Interviewer: The target is the BTB/POZ domain-containing protein At4g08455 from Arabidopsis thaliana, and the binder is a nanobody.

Target sequence: MRCISCREEYLPRNAGTCKECYVEAGETEEELKREIDDLKAKVAFLRLSSSLDHGTSSTSRSFTDVVLIASEDNAGSPPIPAHKSVLVSRSPVFKAMLENEMEESLSGTIKISDVSYDALRTFVYYLYTAEACLDEQMACDLLVMSEKYQVKHLKSYCERFLVTKLSPDNSLMTYAFAHQHNAKHVLDAALSQIVENMDKLTKREEYMELVEKDPRLIVEIYEAYLSKQVNTAAGGTSTSKTS

Starting nanobody: EVQLVESGGGLVQPGGSLRLSCAASGFTFSKYAMYWVRQAPGKGLEWVSEISSSGSYTKYPDSVKGRFTISRDNAKNTLYLQMNSLRPEDTAVYYCAAGSYRPFSPTEEYFDYRGQGTLVTVSS

Structure prediction before any mutation:
Amino acid sequence: MRCISCREEYLPRNAGTCKECYVEAGETEEELKREIDDLKAKVAFLRLSSSLDHGTSSTSRSFTDVVLIASEDNAGSPPIPAHKSVLVSRSPVFKAMLENEMEESLSGTIKISDVSYDALRTFVYYLYTAEACLDEQMACDLLVMSEKYQVKHLKSYCERFLVTKLSPDNSLMTYAFAHQHNAKHVLDAALSQIVENMDKLTKREEYMELVEKDPRLIVEIYEAYLSKQVNTAAGGTSTSKTS
Amino acid sequence: EVQLVESGGGLVQPGGSLRLSCAASGFTFSKYAMYWVRQAPGKGLEWVSEISSSGSYTKYPDSVKGRFTISRDNAKNTLYLQMNSLRPEDTAVYYCAAGSYRPFSPTEEYFDYRGQGTLVTVSS
């Protein structure tokens, strides 16, 4: 029997992988586990979550020097205290806002419209910890905020989450959202899902709604579908692909 | 960065011989099965030879069996193809490739890496 990886002859006790290739994969896995543990320790050392303290007067304040306010909450949502140094280091937009003596730099208040308090709080927490508790709605809200404030790390994080939640049922709406917000990774994944399920999706109400609302997206979907059909028919003898 | 660089191509008369070389870098050469593939003008890729990672197993299609010999030197990270009794139909660009075999798609050849190729022309 020949190993599927190295093509060496072996006695079959494992499903198509020789002992040497199997052991090498195990050694690589252990190296990666050690690297992950080291990185987790570094993150624990660098984490600032204890300095983002919302406690009472009996708890220490962490020398915050700016507040963020979700201004769509006219009922006075709580201000979110933060550090200018953290905001500036994570976001070029906050850097420009706070270093160029704009109104926000002088007043120490940043009013953010079009966002809920919960989304703003989660966004700020991410700037400190690189963590966020996501569901599909929060991932969309934070993706929009990450684009607005140019927080690339958060945008990538939200995109990966949305890709993991992708299914034929949500692929059309996810595609439209990703197109609107320039989320290329999500866009490409949603388009693949749509093209693979084209026969089923073109019969759905969501598809007809998209045809009426934004027919340019439908043209792009069909162009991708036709391109796949042409490549499949033409490329039966060629494995070469160049970028 | 993975690199596969083929050399040794050229013009040769029918019945002649050539030896192709492929210098590999950027990966652990001794762990990969290696392949020669070729592309004649206006045609698709054709598998020409396979060699296992140690060199203990080789395979050829009937079109070249007995005329071509694949070999490797794992100490020098180099793959070779000795081509004897060359025919005009052997005219092609020859590529060195590394990759995994796909047992459920025998009509699809899949390679993780492929070089830029070296031209072999067999003509009077």
């Amino acid at each position: 029997m020949r190993c599927i990886s190295c093509r060496e002859e072996y006695l079959p006790r494992n499903a198509g992988t020789c002992k040497e290739c199997y052991v090498e994969a195990g050694e690589t896995e252990e190296e990666l586990k050690r690297e992950i543990d080291d990185l987790k320790a570094k993150v624990a050392f660098l984490r600032l979550s204890s300095s983002l303290d919302h406690g009472t007067s009996s708890t220490s304040r962490s020398f915050t020097d700016v507040v963020l306010i979700a201004s769509e909450d006219n009922a006075g949502s709580p201000p979110i205290p933060a550090h200018k140094s953290v905001l500036v280091s994570r976001s070029p937009v906050f850097k420009a806002m706070l270093e160029n003596e704009m109104e926000e730099s002088l007043s120490g208040t940043i009013k953010i419209s079009d966002v809920s308090y919960d989304a703003l709080r989660t966004f700020v927490y991410y700037l400190y910890t690189a963590e966020a508790c996501l569901d599909e709605q929060m991932a969309c809200d934070l993706l929009v905020m990450s684009e607005k404030y140019q927080v690339k790390h958060l945008k990538s994080y939200c995109e990966r989450f949305l890709v993991t939640k992708l299914s034929p049922d949500n692929s059309l709406m996810t595609y439209a959202f990703a197109h609107q917000h320039n989320a290329k990774h999500v866009l490409d994944a949603a388009l693949s899902q749509i093209v693979e399920n084209m026969d089923k999706l073109t019969k759905r109400e969501e598809y007809m709604e998209l045809v009426e609302k934004d027919p340019r997206l439908i043209v792009e979907i069909y162009e991708a579908y036709l391109s796949k059909q042409v490549n499949t028919a033409a490329g039966g003898t060629s494995t070469s692909k160049t970028s | 960065e993975v690199q596969l660089v083929e050399s040794g191509g050229g013009l040769v008369q029918p019945g002649g011989s050539l030896r192709l070389s492929c210098a590999a870098s950027g990966f652990t050469f001794s762990k990969y099965a290696m392949y020669w593939v070729r592309q004649a003008p206006g045609k698709g890729l054709e598998w020409v030879s396979e060699i296992s990672s140690s060199g203990s197993y080789t395979k050829y299609p009937d079109s070249v069996k007995g005329r071509f010999t694949i070999s490797r030197d794992n100490a020098k990270n180099t793959l070779y193809l000795q081509m004897n009794s060359l025919r005009p139909e052997d005219t092609a660009v020859y590529y060195c490739a590394a990759g995994s075999y796909r047992p459920f798609s025998p009509t699809e050849e899949y390679f993780d890496y492929r070089g830029q190729g070296t031209l072999v022309t067999v003509s009077s």

Where is the site?

Designer: On a mostly helical surface mixing hydrophobic, polar and charged side chains. Every structure and binding effect here is a model's prediction, with nothing measured. Numbering runs sequentially along each chain, without an antibody scheme.

Interviewer: What do Ala98 to Arg, Ser105 to Ala and Glu108 to Lys do in the nanobody's CDR3?

Designer: They are predicted to boost binding greatly, making this candidate the incumbent, the design that further mutations build on. The starting nanobody has no reliable placement. Now Lys108 forms a salt bridge with target Glu209, Ala105 grazes target Gln137, and Arg98 has no lasting partner. The charge reversal plausibly helps, but its effect isn't isolated.

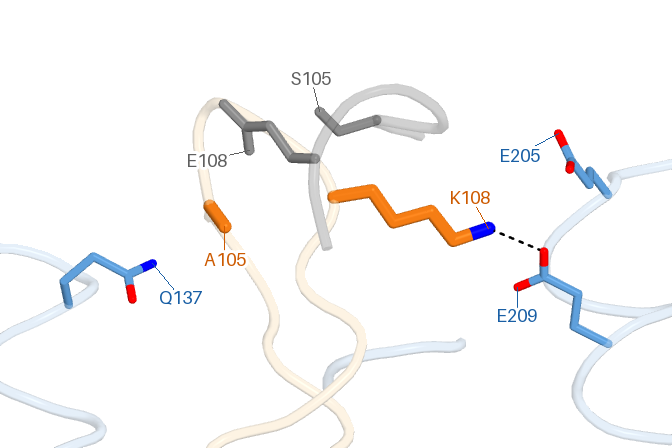
Glu108 to Lys and Ser105 to Ala near target Gln137, Glu205 and Glu209, with the old binder overlaid on the new pose, old side chains gray, new ones orange and target residues blue. The close-ups each come from a single predicted structure, whose polar contacts are dashed; only those that persist from model to model count as bonds in the text.

Interviewer: And Gly99 to Asp, in the same loop?

Designer: It ranks lower, so glycine stays. Gly99 brushes target Gln180, whereas Asp99 makes a salt bridge with target Lys213, and binder Phe104 loses its backbone hydrogen bond to target Gln137. A side chain here may distort the loop.

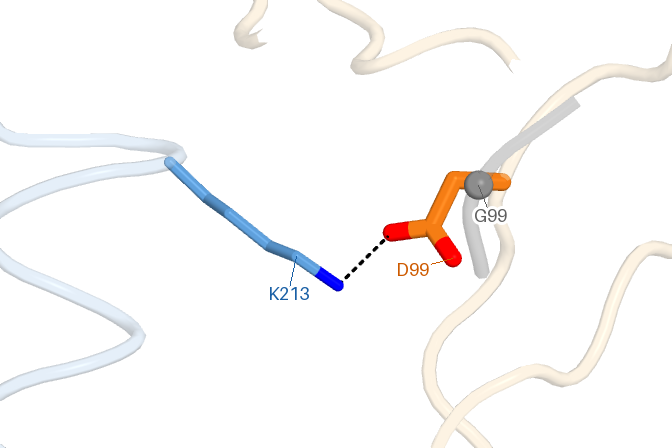
Gly99 to Asp beside target Lys213.

Interviewer: What about Lys31 to Arg in CDR1, with Arg98 to Ala and Glu109 to Gln in CDR3?

Designer: This candidate ranks slightly higher and becomes the incumbent. Lys31 only skims the surface, while Arg31 hydrogen-bonds to the target's Asn182 and His179 backbone. Positions 98 and 109 have no stable contacts before or after. CDR3 gains some packing and loses some, so the credit is unclear.

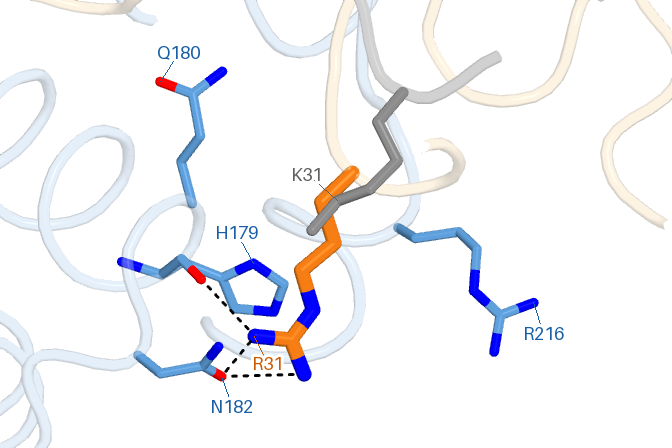
Lys31 to Arg among target His179, Gln180, Asn182 and Arg216.

Interviewer: How do Asp112 to Lys and Tyr113 to Asn fare, at the end of CDR3?

Designer: By the model, that candidate is far less likely to bind, and it is dropped. Asp112 rests against target Val144 and hydrogen-bonds to target His181; Lys112 merely grazes target Glu72. Asn113 packs against target Asp114, which tyrosine only brushed. Binder Arg31, Gly99 and Arg102 also lose contacts, suggesting that the whole nanobody shifts.

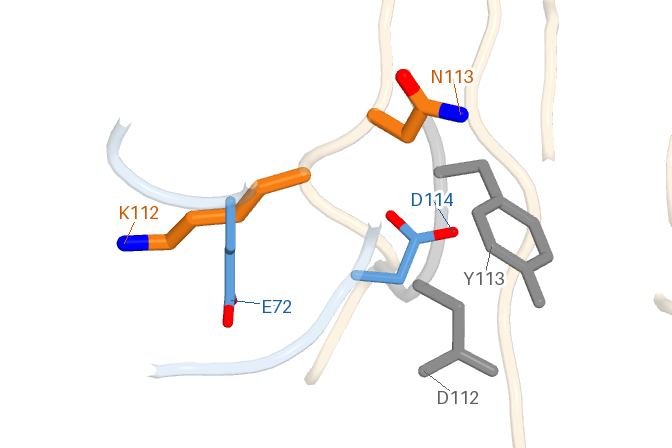
Asp112 to Lys and Tyr113 to Asn near target Glu72 and Asp114, with the old binder overlaid on the new pose.

Interviewer: Take Thr28 to Arg, Ser30 to Asp and Arg31 to Lys, all in CDR1.

Designer: The ranking hardly moves, and the incumbent stays. Two previously free positions reach the target: Arg28 brushes its Asn182, and the Asp30 backbone hydrogen-bonds to its Arg216. Lys31 keeps arginine's partners. Binder Phe104 loses packing against target Lys165, which may offset the gains.

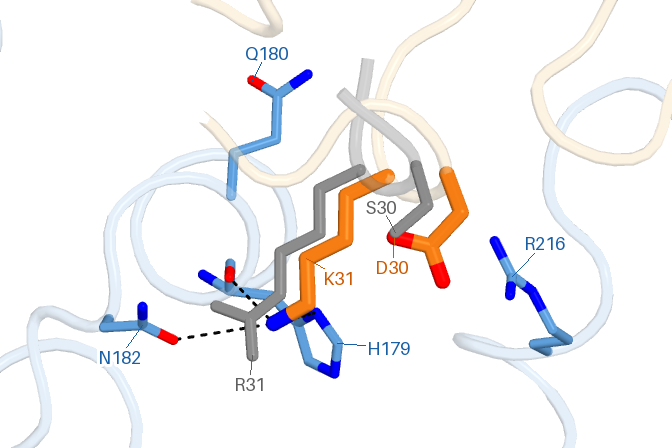
Arg31 to Lys and Ser30 to Asp with target His179, Gln180, Asn182 and Arg216.

Interviewer: What of Arg31 to Ser, with Arg102 to Met and Tyr110 to Thr in CDR3?

Designer: They probably diminish predicted binding and aren't kept. Ser31 loses arginine's hydrogen bonds. Arg102 lies against target Cys140 and Phe177 and forms a salt bridge with target Asp141, whereas neutral methionine makes only glancing contacts. Thr110 loses tyrosine's hold on target Gln137. Any of these losses could matter.

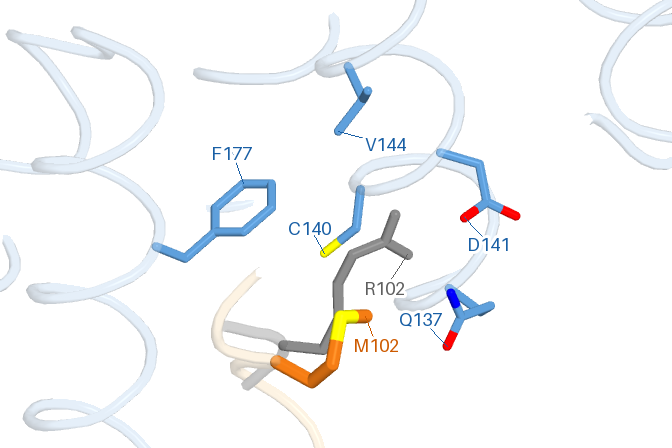
Arg102 to Met among target Gln137, Cys140, Asp141, Val144 and Phe177.

Interviewer: And Arg31 to Lys and Ala33 to Ser in CDR1, plus Ala105 to Ser?

Designer: A slight boost to binding is predicted, and all three carry forward. Lys31 preserves the hydrogen bonds and adds packing against target His179. Position 33 still lacks a steady partner, and 105 still grazes target Gln137. Binder Tyr101 gains packing against target Gln180 and Asp214, so the fit may be snugger overall.

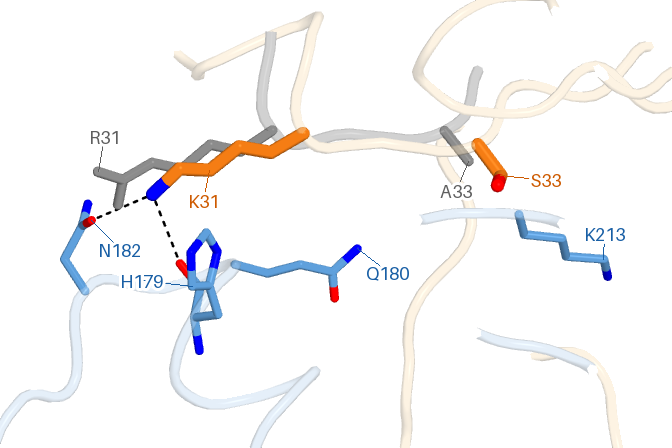
Arg31 to Lys and Ala33 to Ser with target His179, Gln180, Asn182 and Lys213.

Interviewer: What happens with Ser53 to Gln and Ser54 to Asp in CDR2, plus Tyr110 to Trp?

Designer: This candidate is about as likely to bind, by the model, so the incumbent remains. Gln53 keeps serine's hydrogen bond to target Asp214 and adds packing. Asp54 newly brushes target Pro215 and Arg216, and Trp110 leans more fully on target Gln137. Against that, binder Phe104 loses packing with target Asn170.

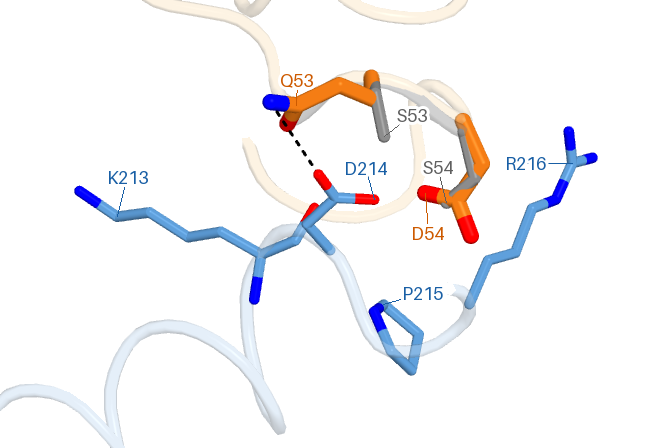
Ser53 to Gln and Ser54 to Asp near target Lys213, Asp214, Pro215 and Arg216.

Interviewer: And Ser53 to Gln alone?

Designer: It ranks slightly higher and is kept. The longer glutamine both hydrogen-bonds to target Asp214 and lies against it, which likely explains the gain. Its two companions in the previous candidate apparently cancel that small benefit, singly or together.

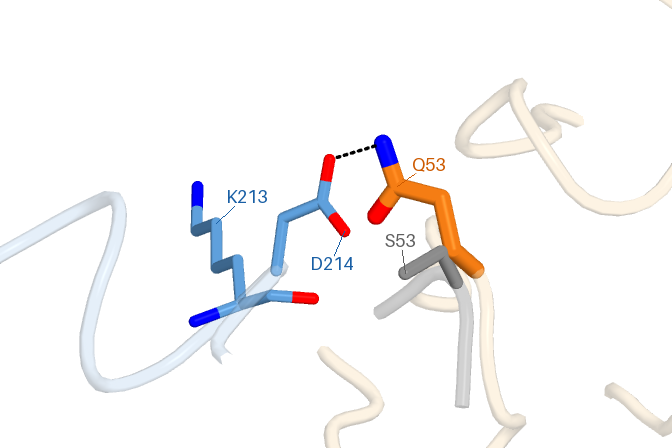
Ser53 to Gln beside target Lys213 and Asp214.

Interviewer: What does Asp112 to Lys do by itself?

Designer: It is predicted to diminish binding, so aspartate stays. Lysine retains the contacts with target Val144 and His181 and even adds a salt bridge to target Glu147. However, binder Val2, Lys31 and Arg102 lose packing. Accommodating the longer, positive side chain seems to cost more than the bridge returns.

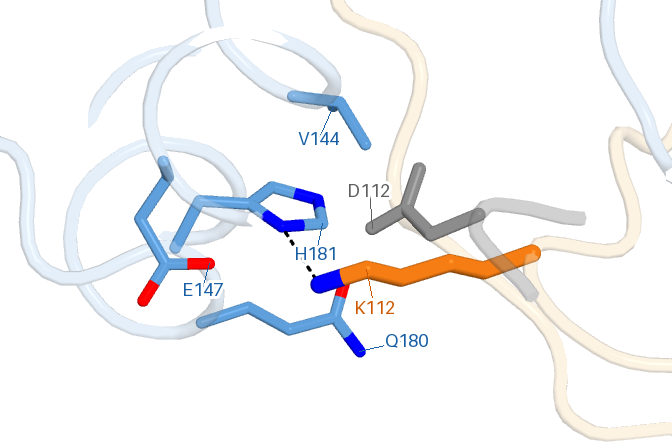
Asp112 to Lys among target Val144, Glu147, Gln180 and His181.

Interviewer: How about Thr28 to His?

Designer: That ranks lower and is discarded. Threonine has no steady partner, and histidine just reaches target Asn182. New polar contacts appear elsewhere, but binder Val2, Lys31 and Asp112 lose packing, which may outweigh them.

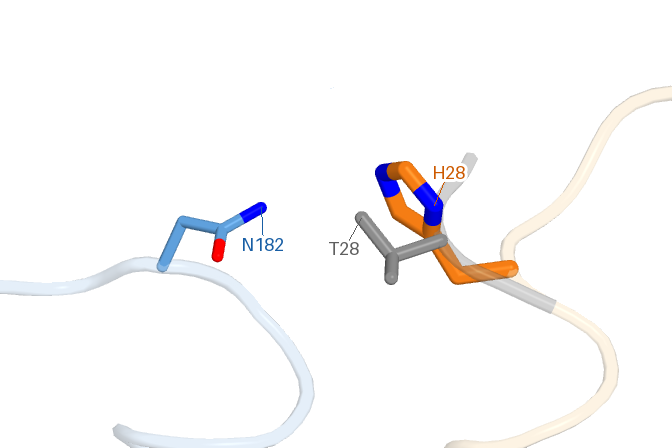
Thr28 to His beside target Asn182.

Interviewer: Suppose Thr28 to His comes with Ser54 to Asp.

Designer: Predicted binding is essentially unchanged, and neither is kept. His28 again grazes target Asn182, Asp54 skims target Lys213 and Pro215, and binder Asp112 loses packing against target His181. Asp54 appears to offset the histidine's cost, perhaps through attraction to that lysine.

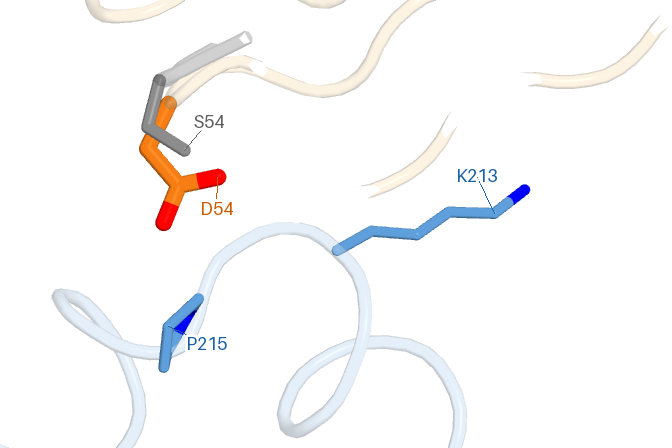
Ser54 to Asp near target Lys213 and Pro215.

Interviewer: And Gly26 to Arg, in CDR1?

Designer: The model finds it slightly more likely to bind, making it the incumbent. Neither residue holds a contact with the target, and binder Val2 and Asp112 lose some packing. The contacts don't explain this gain.

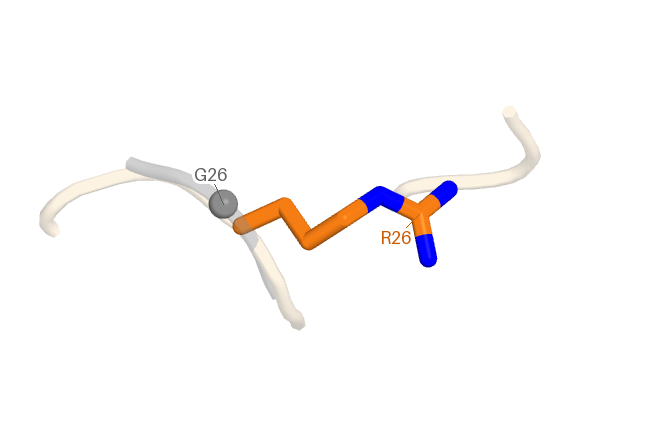
Gly26 to Arg, with no target residue close enough to draw.

Interviewer: What comes of Tyr101 to Leu, in CDR3?

Designer: It ranks about level, so tyrosine stays. Leucine keeps the packing against target Ala176, Phe177 and Gln180 and the backbone hydrogen bond to Gln180. It gives up target Met173, Leu210, Asp214 and Leu217, while contacts elsewhere rearrange. The shared contacts may be the ones that matter most.

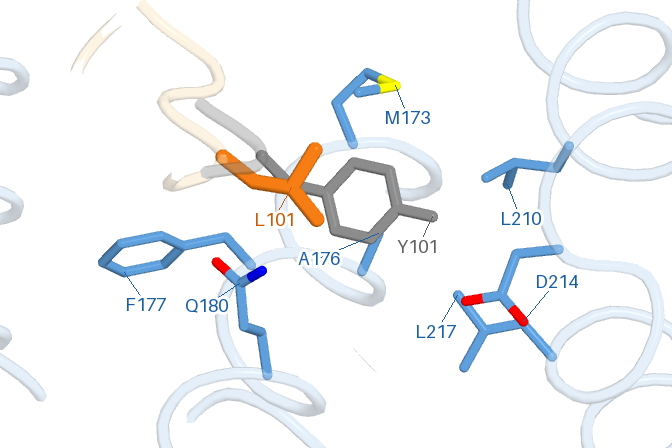
Tyr101 to Leu among target Met173, Ala176, Phe177, Gln180, Leu210, Asp214 and Leu217.

Interviewer: Consider Arg26 to Gly, Ser33 to Ala and Ser105 to Ala.

Designer: Together they are predicted to diminish binding slightly, and the incumbent stands. Positions 26 and 33 have no stable contacts either way. In the incumbent, Ser105 hydrogen-bonds to target Gln137; alanine lacks the hydroxyl and loses that bond. This may contribute, though binder Tyr32 and Tyr113 lose contacts too.

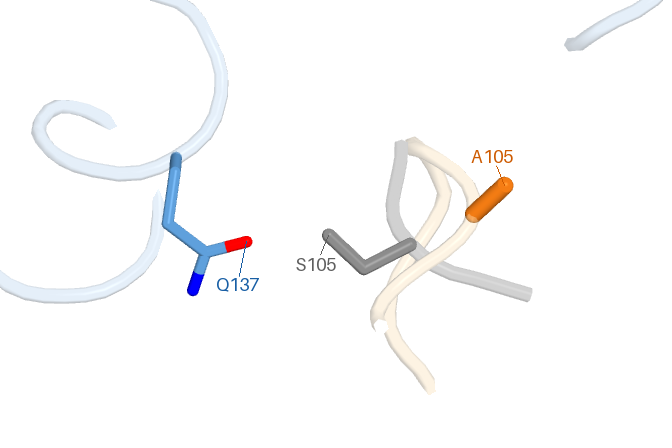
Ser105 to Ala beside target Gln137.

Interviewer: And Ser100 to Leu with Tyr113 to His, both in CDR3?

Designer: That candidate ranks far lower and is dropped. Leu100 presses against target Phe177 and His181, which serine only brushed, while His113 loses tyrosine's packing against target Lys148. Binder Tyr101 also loses packing with target Met173 and Leu217. Leucine's bulk may push the loop away, but either mutation could be responsible.

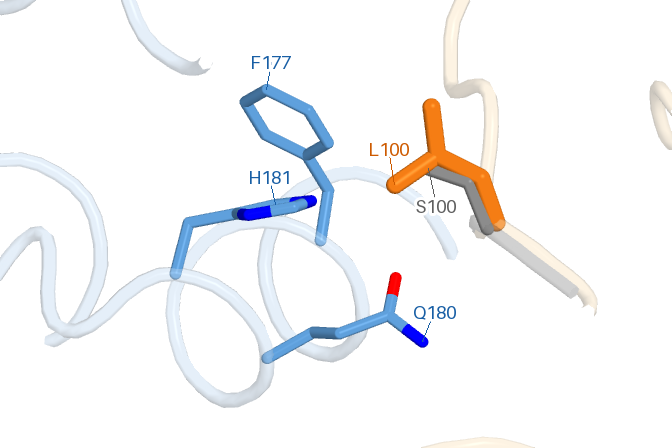
Ser100 to Leu with target Phe177, Gln180 and His181.

Interviewer: Which design comes out best overall?

Designer: The incumbent carrying Gly26 to Arg, Ala33 to Ser, Ser53 to Gln, Glu108 to Lys and Glu109 to Gln. By the model, it is far more likely to bind than the start and has a well-defined interface, although the early salt bridge from Lys108 no longer features.

Its sequence: EVQLVESGGGLVQPGGSLRLSCAASRFTFSKYSMYWVRQAPGKGLEWVSEISQSGSYTKYPDSVKGRFTISRDNAKNTLYLQMNSLRPEDTAVYYCAAGSYRPFSPTKQYFDYRGQGTLVTVSS

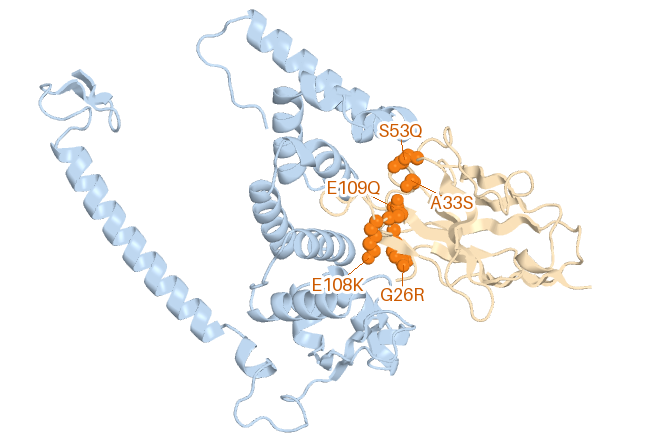
The final complex, with the target pale blue, the binder pale orange and side chains that differ from the start as orange spheres.

Interviewer: So what does this target want from a binder?

Designer: The predictions favor a CDR3 that covers the target's surface around Cys140, Met173 and Phe177. That means tyrosine or leucine at binder position 101, Pro103 and Phe104 for hydrophobic packing, and Arg102 to pair with target Asp141. Hydroxyl-bearing Ser105 and Tyr110 suit target Gln137, Asp112 suits target His181, and aromatic Tyr113 lies against target Lys148.

In the other loops, they favor lysine or arginine at 31 to reach target His179 and Asn182, glutamine at 53 for target Asp214, and acidic Glu50 opposite target Lys213. Binder Arg26 and Lys108 are worth retaining, though their roles are uncertain.

They disfavor aspartate at binder position 99, lysine at 112, histidine alone at 28, and leucine at 100 combined with histidine at 113. Here, even a new salt bridge can rank lower when existing contacts are lost along with it.